A binder for this site had to cover a chemically mixed surface, where aromatic and aliphatic side chains lay among amides and an acidic group, spread over strands, loops and a helical edge. Burying nonpolar surface generally helps association, whereas burying a polar group costs energy unless it finds a new partner.

The target was a VOC domain-containing protein from Pseudomonadota: MSKLSYVNVFARDIEALSGFYQRVFGFPEVEAIRSPIFVGLDAGSCCIGFNAPDAYDLLHLADYAETSGCKFLLNIDVDSPDDVDRMVPISCEHGATLIKPPYTTYYNWYQAVLLDPEGNVFRINHML

The starting design was a helical minibinder of 63 residues: MSRRRITFEEFWRAHAEHPARLHDFGQAAAPEIVRRRRAGASPEEIEDWFQRQLRELARELSR

The two are predicted to dock like this:
Amino acid sequence: MSKLSYVNVFARDIEALSGFYQRVFGFPEVEAIRSPIFVGLDAGSCCIGFNAPDAYDLLHLADYAETSGCKFLLNIDVDSPDDVDRMVPISCEHGATLIKPPYTTYYNWYQAVLLDPEGNVFRINHML
Amino acid sequence: MSRRRITFEEFWRAHAEHPARLHDFGQAAAPEIVRRRRAGASPEEIEDWFQRQLRELARELSR
Repeated sequence: MSKLSYVNVFARDIEALSGFYQRVFGFPEVEAIRSPIFVGLDAGSCCIGFNAPDAYDLLHLADYAETSGCKFLLNIDVDSPDDVDRMVPISCEHGATLIKPPYTTYYNWYQAVLLDPEGNVFRINHML
Repeated sequence: MSRRRITFEEFWRAHAEHPARLHDFGQAAAPEIVRRRRAGASPEEIEDWFQRQLRELARELSR
């Protein structure tokens, strides 16, 4: 049985970007393993790791360090449709950009689509 | 506490010639810390576990 334990993000400023997710969504930091090149957050179902650009070289991934385009997005579930509505302005206060205001999808999810401060796509979502 | 605890920052400086292994270690430890916390381990129990992992890593790096 497979389990997603980690989503790893490469970020220009790992303290600022991890701080955004911590402040907006309340994901606590796993402080014991903080390093000069990594901040990890407990996002509930998995960890989110924020890797400084130095990690590209360490992992021999420099040739894959493409920052354009949306290849994956984070879907972050919240407790109610009201929380979706409430967290949009909070996200924008902390540097997010609203791409699509809250709406109900044809598969019955209530969500907003945003960019985080570094341009990564995330959704604030509630499954109806 | 007088227990010879070392922070990960201090450990990193002491073993800075192994940045890839240190990075892998921190990444692997994070979900395990979270798992232990959710299973009810106290902060002290988690720190003791983490210190044992650091000592094991130090042995690996110095063999």

All structures were computed rather than measured, and every effect on binding was a judgment drawn from how a predictive model rated the interface. Each candidate was made by mutating the incumbent, the best binder design so far, and was compared with it.

## Candidate 1: V34->E

The mutation V34->E, in binder helix 2, was computed to be unfavorable. Valine had rested against target D42, and the glutamate variant could not be placed reliably. Repulsion between neighboring carboxylates was a plausible cause. The starting design remained the incumbent.

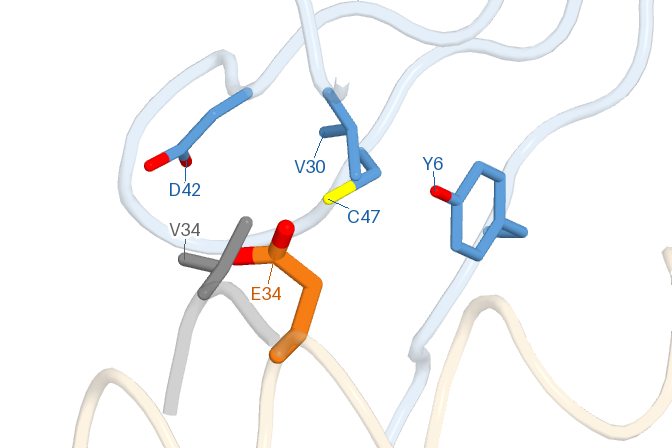
V34->E near target Y6, V30, D42 and C47, with the old side chain in gray, the new one in orange and target residues in blue. Throughout, dashed lines are the polar contacts of just the one model drawn; the text counts only contacts that most of the models share.

## Candidate 2: I33->R

Also in helix 2, I33->R was computed to be strongly favorable. Isoleucine had touched target V30, while the longer arginine reached both V30 and A32. Elsewhere, binder R37 gained a salt bridge to target D42, and binder F50 lost contact with target A32. The added reach and the new charge pair may both have helped. This candidate became the incumbent.

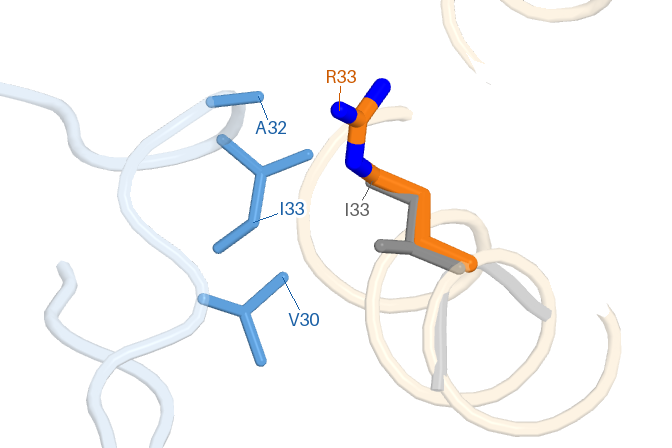
I33->R beside target V30, A32 and I33.

## Candidate 3: Q27->R

For Q27->R, in helix 2, the computed effect was strongly unfavorable. Glutamine had hydrogen-bonded to target N8, made a backbone hydrogen bond with target Y6, and lain against the rings of Y6 and F38. No dependable pose emerged for arginine, which probably could not reproduce the fit of a neutral amide.

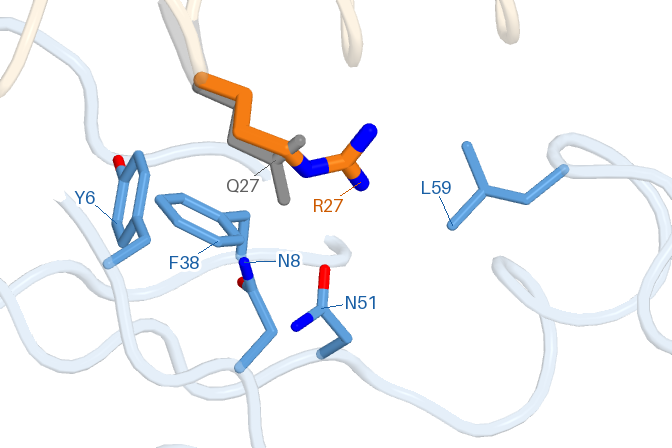
Q27->R overlaid on the earlier design's pose, with target Y6, N8, F38 and N51.

## Candidate 4: G26->N

Adding a side chain to helix 2 with G26->N was computed to be highly unfavorable. Glycine had only grazed target I33, and the variant's placement was uncertain. That sparse contact explained little, although there may have been no room for a larger residue.

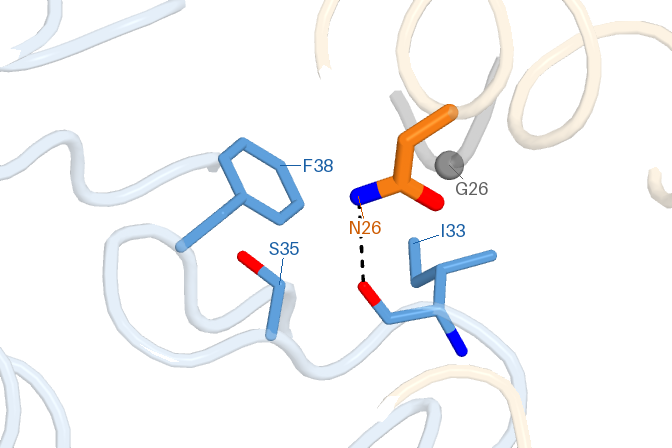
G26->N near target I33, S35 and F38.

## Candidate 5: Q27->D

The computation rated Q27->D strongly unfavorable. Glutamine's contacts with target Y6, N8 and F38 gave way to an unresolved binding mode. Aspartate is shorter and its charged side chain cannot donate a hydrogen bond, so it may have been poorly compensated for shedding water.

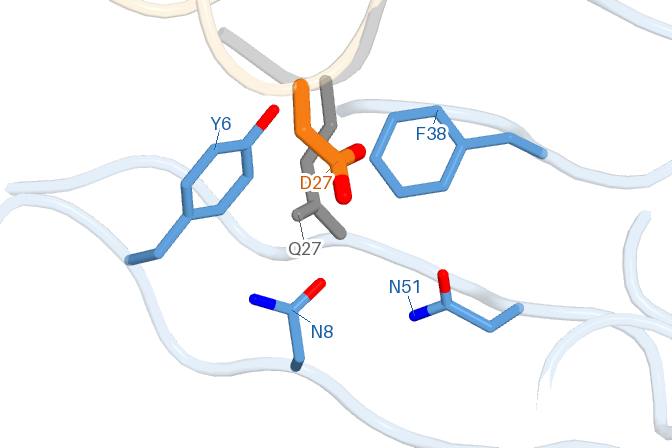
Q27->D superimposed on the earlier design's pose, with target Y6, N8, F38 and N51.

## Candidate 6: P31->W

In helix 2, P31->W was computed to be unfavorable. Proline had sat against target Y6 and C47, and tryptophan kept both while adding target S5 and C46. The contacts alone did not explain the decline, since touching more of the target brought no predicted benefit.

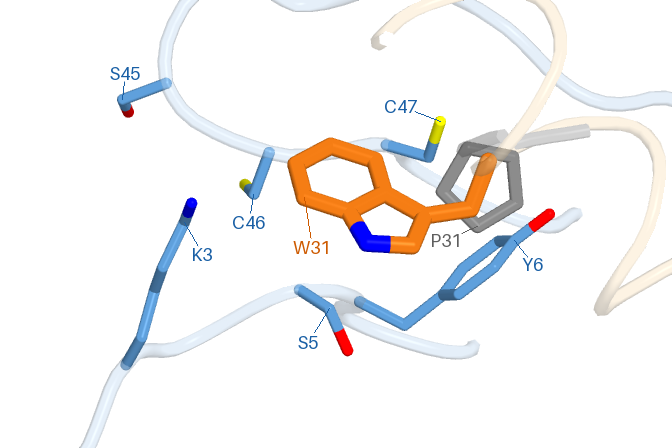
P31->W among target S5, Y6, C46 and C47.

## Candidate 7: E9->L

E9->L, in helix 1, had a favorable computed effect. Glutamate had made no lasting contact with the target, whereas leucine settled against target P36. A proline ring offers nonpolar surface, so leucine plausibly extended the hydrophobic interface along this loop. The new incumbent carried L9 together with R33.

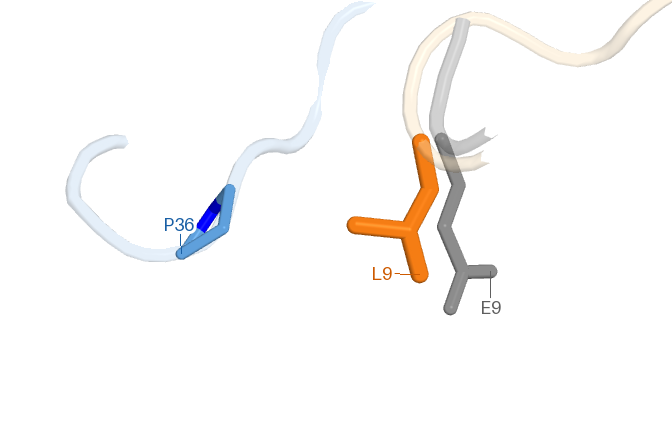
E9->L next to target P36.

## Candidate 8: A30->F, P31->V, R33->I

Three helix 2 mutations, A30->F, P31->V and the reversion R33->I, were together computed to be favorable. Alanine had touched only target V30 and I33. Phenylalanine kept these and spread across the target strands to Y6, F38, G40, L41, C47 and I48. Binder V31 retained target Y6 but not C47, and binder I33 retained target V30 but not A32.

Other binder residues adjusted. Q27 exchanged its backbone hydrogen bond and packing with target Y6 for a side-chain hydrogen bond, V34 gained target C47, F50 regained target A32, and R37 lost its salt bridge to target D42. Filling a largely nonpolar hollow with an aromatic ring was an attractive explanation, but no mutation was tested alone. All three passed into the new incumbent.

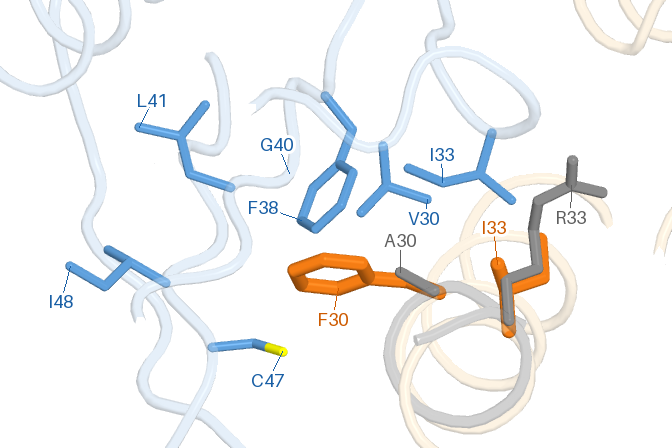
A30->F and R33->I with target V30, I33, F38, G40, L41, C47 and I48.

## Candidate 9: Q27->W

The aromatic substitution Q27->W was computed to be unfavorable. Tryptophan lay against target Y6 and F38 but lacked glutamine's hydrogen bonds to Y6 and N8, and binder H23 lost contact with target A55. Nonpolar bulk apparently could not stand in for matched polar partners.

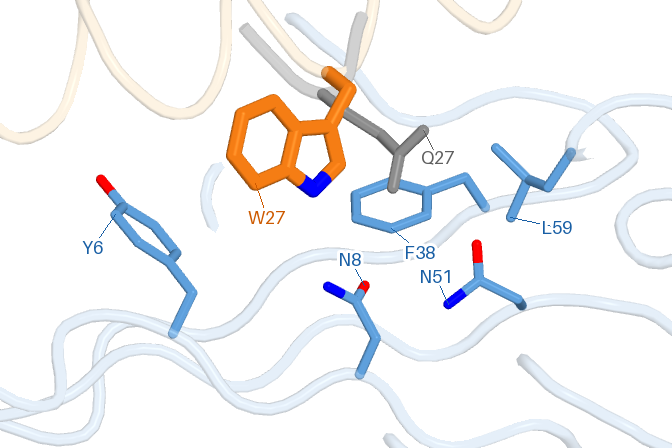
Q27->W near target Y6, N8, F38, N51 and L59.

## Candidate 10: F8->L, Q27->K, A29->I

Combining F8->L in helix 1 with Q27->K and A29->I in helix 2 was computed to be strongly unfavorable. Leucine kept target I33, lost S35 and formed a backbone-to-backbone hydrogen bond with A32. Binder I29 pressed on target I33, which alanine had only brushed, while binder F50 lost that contact. Lysine kept target F38 but neither hydrogen bond to Y6 and N8. That loss fitted the other results at position 27, though its share could not be separated.

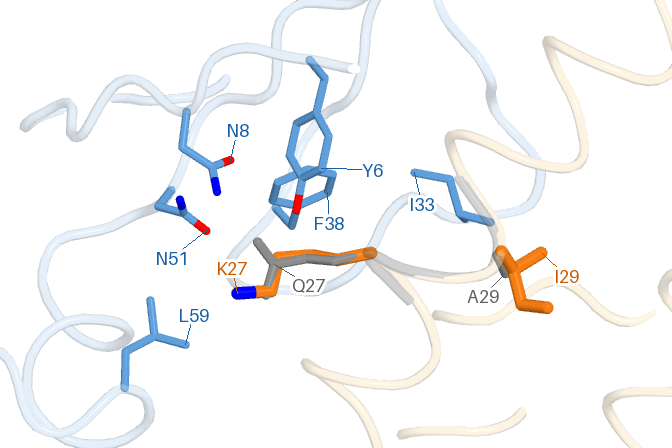
Q27->K and A29->I with target Y6, N8, I33 and F38.

## Candidate 11: W12->L

In helix 1, W12->L gave an unfavorable computed result. Tryptophan had spanned target S35, P36 and I37, but leucine reached only S35, and binder F8 lost its own contact with that serine. The broad indole ring seemed to cover this loop better than a smaller aliphatic group.

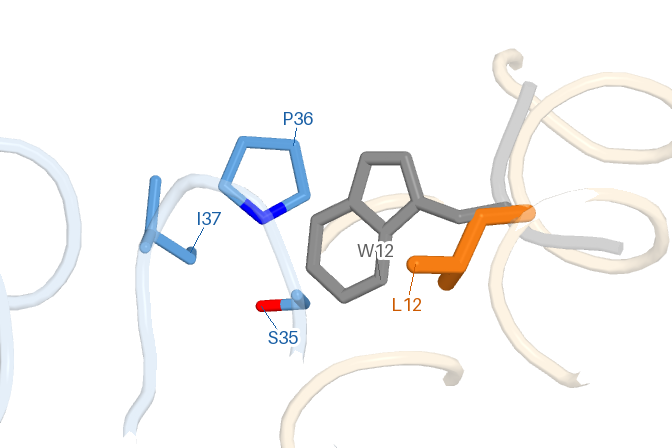
W12->L beside target S35, P36 and I37.

## Candidate 12: W12->V

W12->V was computed to be unfavorable as well. Of the target loop from S35 to I37 that tryptophan had covered, valine merely skimmed P36. Its short, branched side chain presumably lacked the reach.

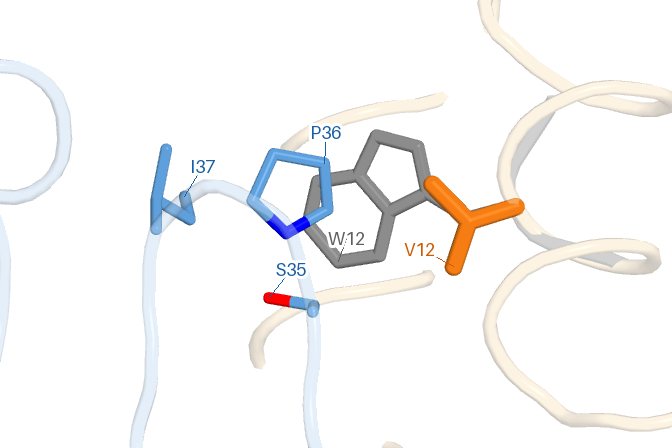
W12->V at the target loop of S35, P36 and I37.

## Candidate 13: L9->K, P19->Q, R37->A

The set of L9->K in helix 1 with P19->Q and R37->A in helix 2 was computed to be unfavorable. Leucine had by now lain against target S35 and P36, whereas lysine only grazed target R34. Glutamine preserved proline's contact with target L58, and alanine gave up arginine's marginal contact with target V30. Lost packing at binder position 9 was the most visible change, but it was not isolated as the cause.

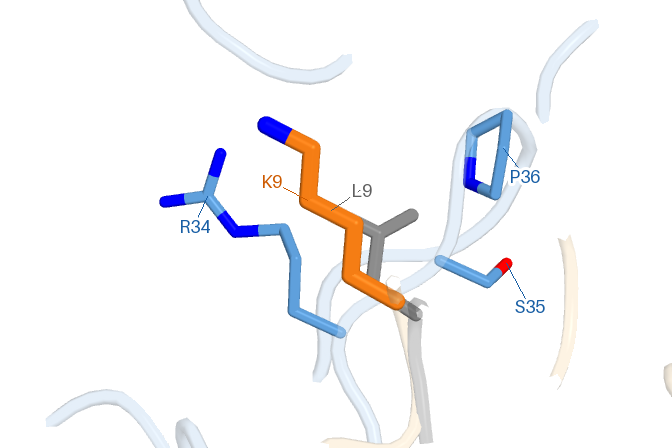
L9->K near target R34, S35 and P36.

## Candidate 14: H15->Y, H23->F, F30->G

Together, H15->Y in helix 1 and H23->F and F30->G in helix 2 had an unfavorable computed effect. Neither residue at position 15 engaged the target steadily. Binder F23 kept histidine's packing with target I37, F38, A55, L58 and L59, but touched N51 without the former hydrogen bond. Glycine at position 30 left only faint contacts with target Y6, V30 and I33, and binder Q27 returned to packing and backbone hydrogen bonding with Y6. The emptied hollow, the lost bond to target N51, or both could have been responsible.

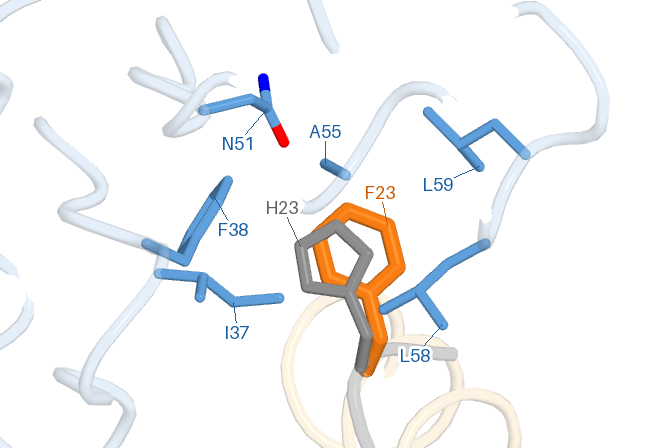
H23->F among target I37, F38, N51, A55, L58 and L59.

## Candidate 15: F8->Y, W12->T, A29->Y

F8->Y, W12->T and A29->Y were jointly computed to be unfavorable. Binder Y8 kept the contacts with target I33 and S35, and Y29, like alanine, scarcely met target I33. Threonine only brushed target S35 and P36. Binder F30 gained target G49 and binder V31 gained target S5, but these additions may have been outweighed by uncovering the loop, in line with the single mutations at position 12.

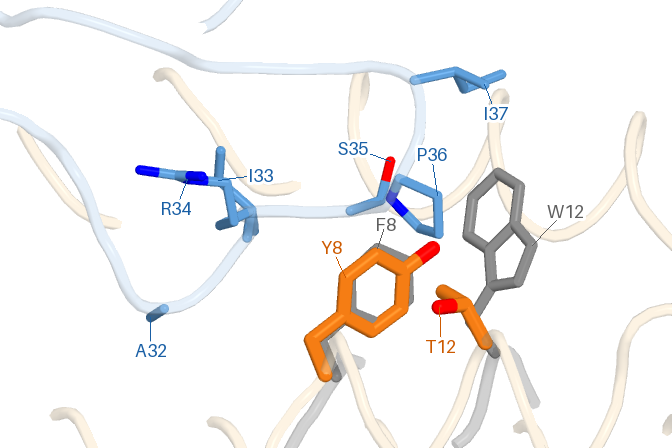
F8->Y and W12->T along the target loop from A32 to I37.

## Candidate 16: W12->M

The computed outcome of W12->M was unfavorable. Methionine held target S35 but not P36 or I37, and binder F8 again lost target S35. Even a long, flexible nonpolar chain appeared unable to replace the flat face of tryptophan.

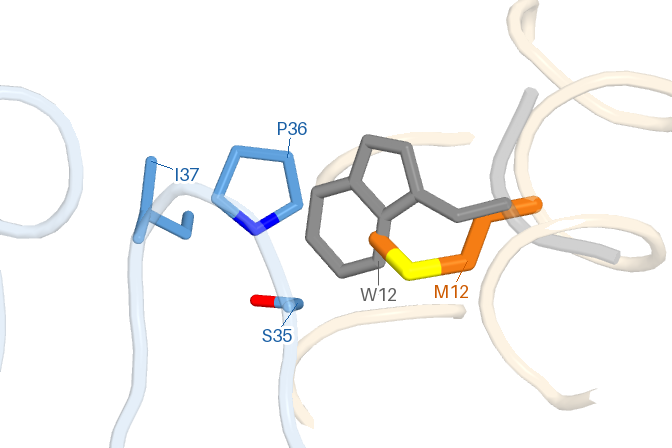
W12->M facing target S35, P36 and I37.

## Candidate 17: E17->G

E17->G, in the loop between binder helices 1 and 2, was computed to be about neutral. Neither glutamate nor glycine made a persistent target contact, which probably explained the tolerance. The incumbent kept E17.

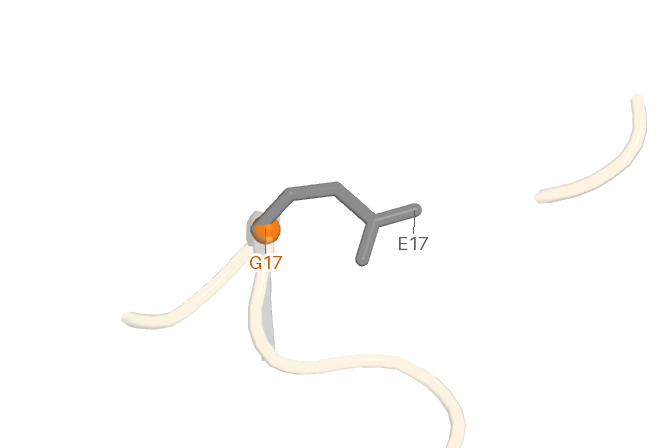
E17->G, with no target residue close enough to be drawn.

## Candidate 18: F8->D, A20->G, R37->M

F8->D in helix 1, with A20->G and R37->M in helix 2, was computed to be highly unfavorable. In the incumbent, F8 had rested on target I33 and S35, A20 had met target L58, and R37 had grazed target V30. The variant had no trustworthy pose. A charge facing nonpolar surface and a helix-weakening glycine were both possible causes.

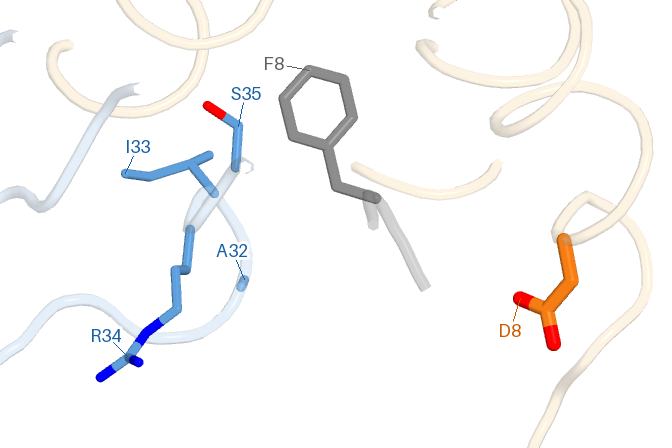
F8->D laid onto the earlier design's pose, with target A32, I33, R34 and S35.

## Candidate 19: L9->F

L9->F left the computed outcome essentially unchanged. Phenylalanine kept leucine's contacts with target S35 and P36 and added target R34. Either nonpolar side chain seemed sufficient here, and the incumbent kept L9.

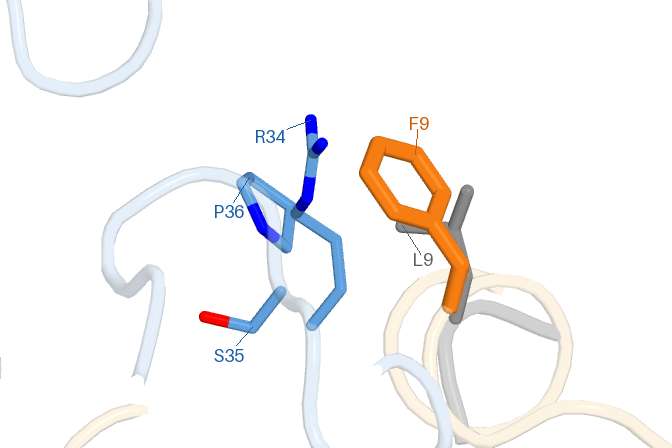
L9->F beside target R34, S35 and P36.

## What the predictions favored

The best design overall was candidate 8, computed to be far more favorable than the start, from which it differed by E9->L, A30->F and P31->V.

Its sequence was: MSRRRITFLEFWRAHAEHPARLHDFGQAAFVEIVRRRRAGASPEEIEDWFQRQLRELARELSR

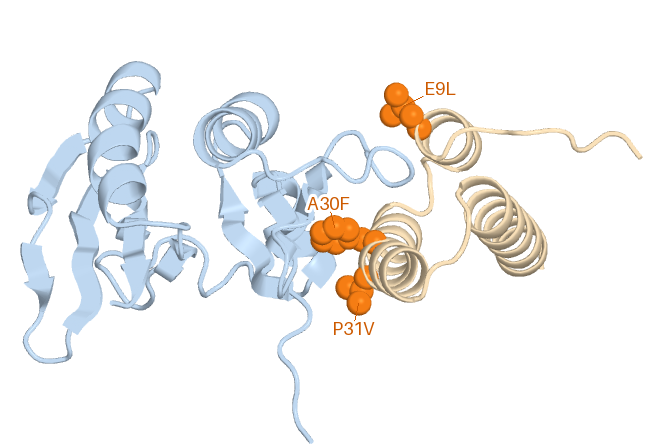
The whole final complex, with the target in pale blue, the binder in pale orange and the side chains that differ from the start as orange spheres.

Binder helix 2 carried the center of the modelled interface. The predictions favored glutamine at position 27, hydrogen-bonded to target Y6 and N8, over every charged or aromatic replacement tried. The favored design also had F30 against the target's nonpolar strand surface and H23 combining packing with a hydrogen bond to target N51, although both were tested only in combinations. Around them, binder P19 and A20 met target L58, binder V31, I33 and V34 supplied compact nonpolar contacts, and binder R38 paired with target D42. Arginine was also a strong option at binder position 33, at least alongside A30 and P31.

Along the target loop from A32 to I37, the predictions favored broad nonpolar cover from the binder: tryptophan at position 12 and leucine or phenylalanine at position 9, accompanied by F8 and by F50 from helix 3. They argued against shrinking binder W12, replacing G26 with asparagine, putting tryptophan at position 31, or placing an acid at position 34 opposite target D42.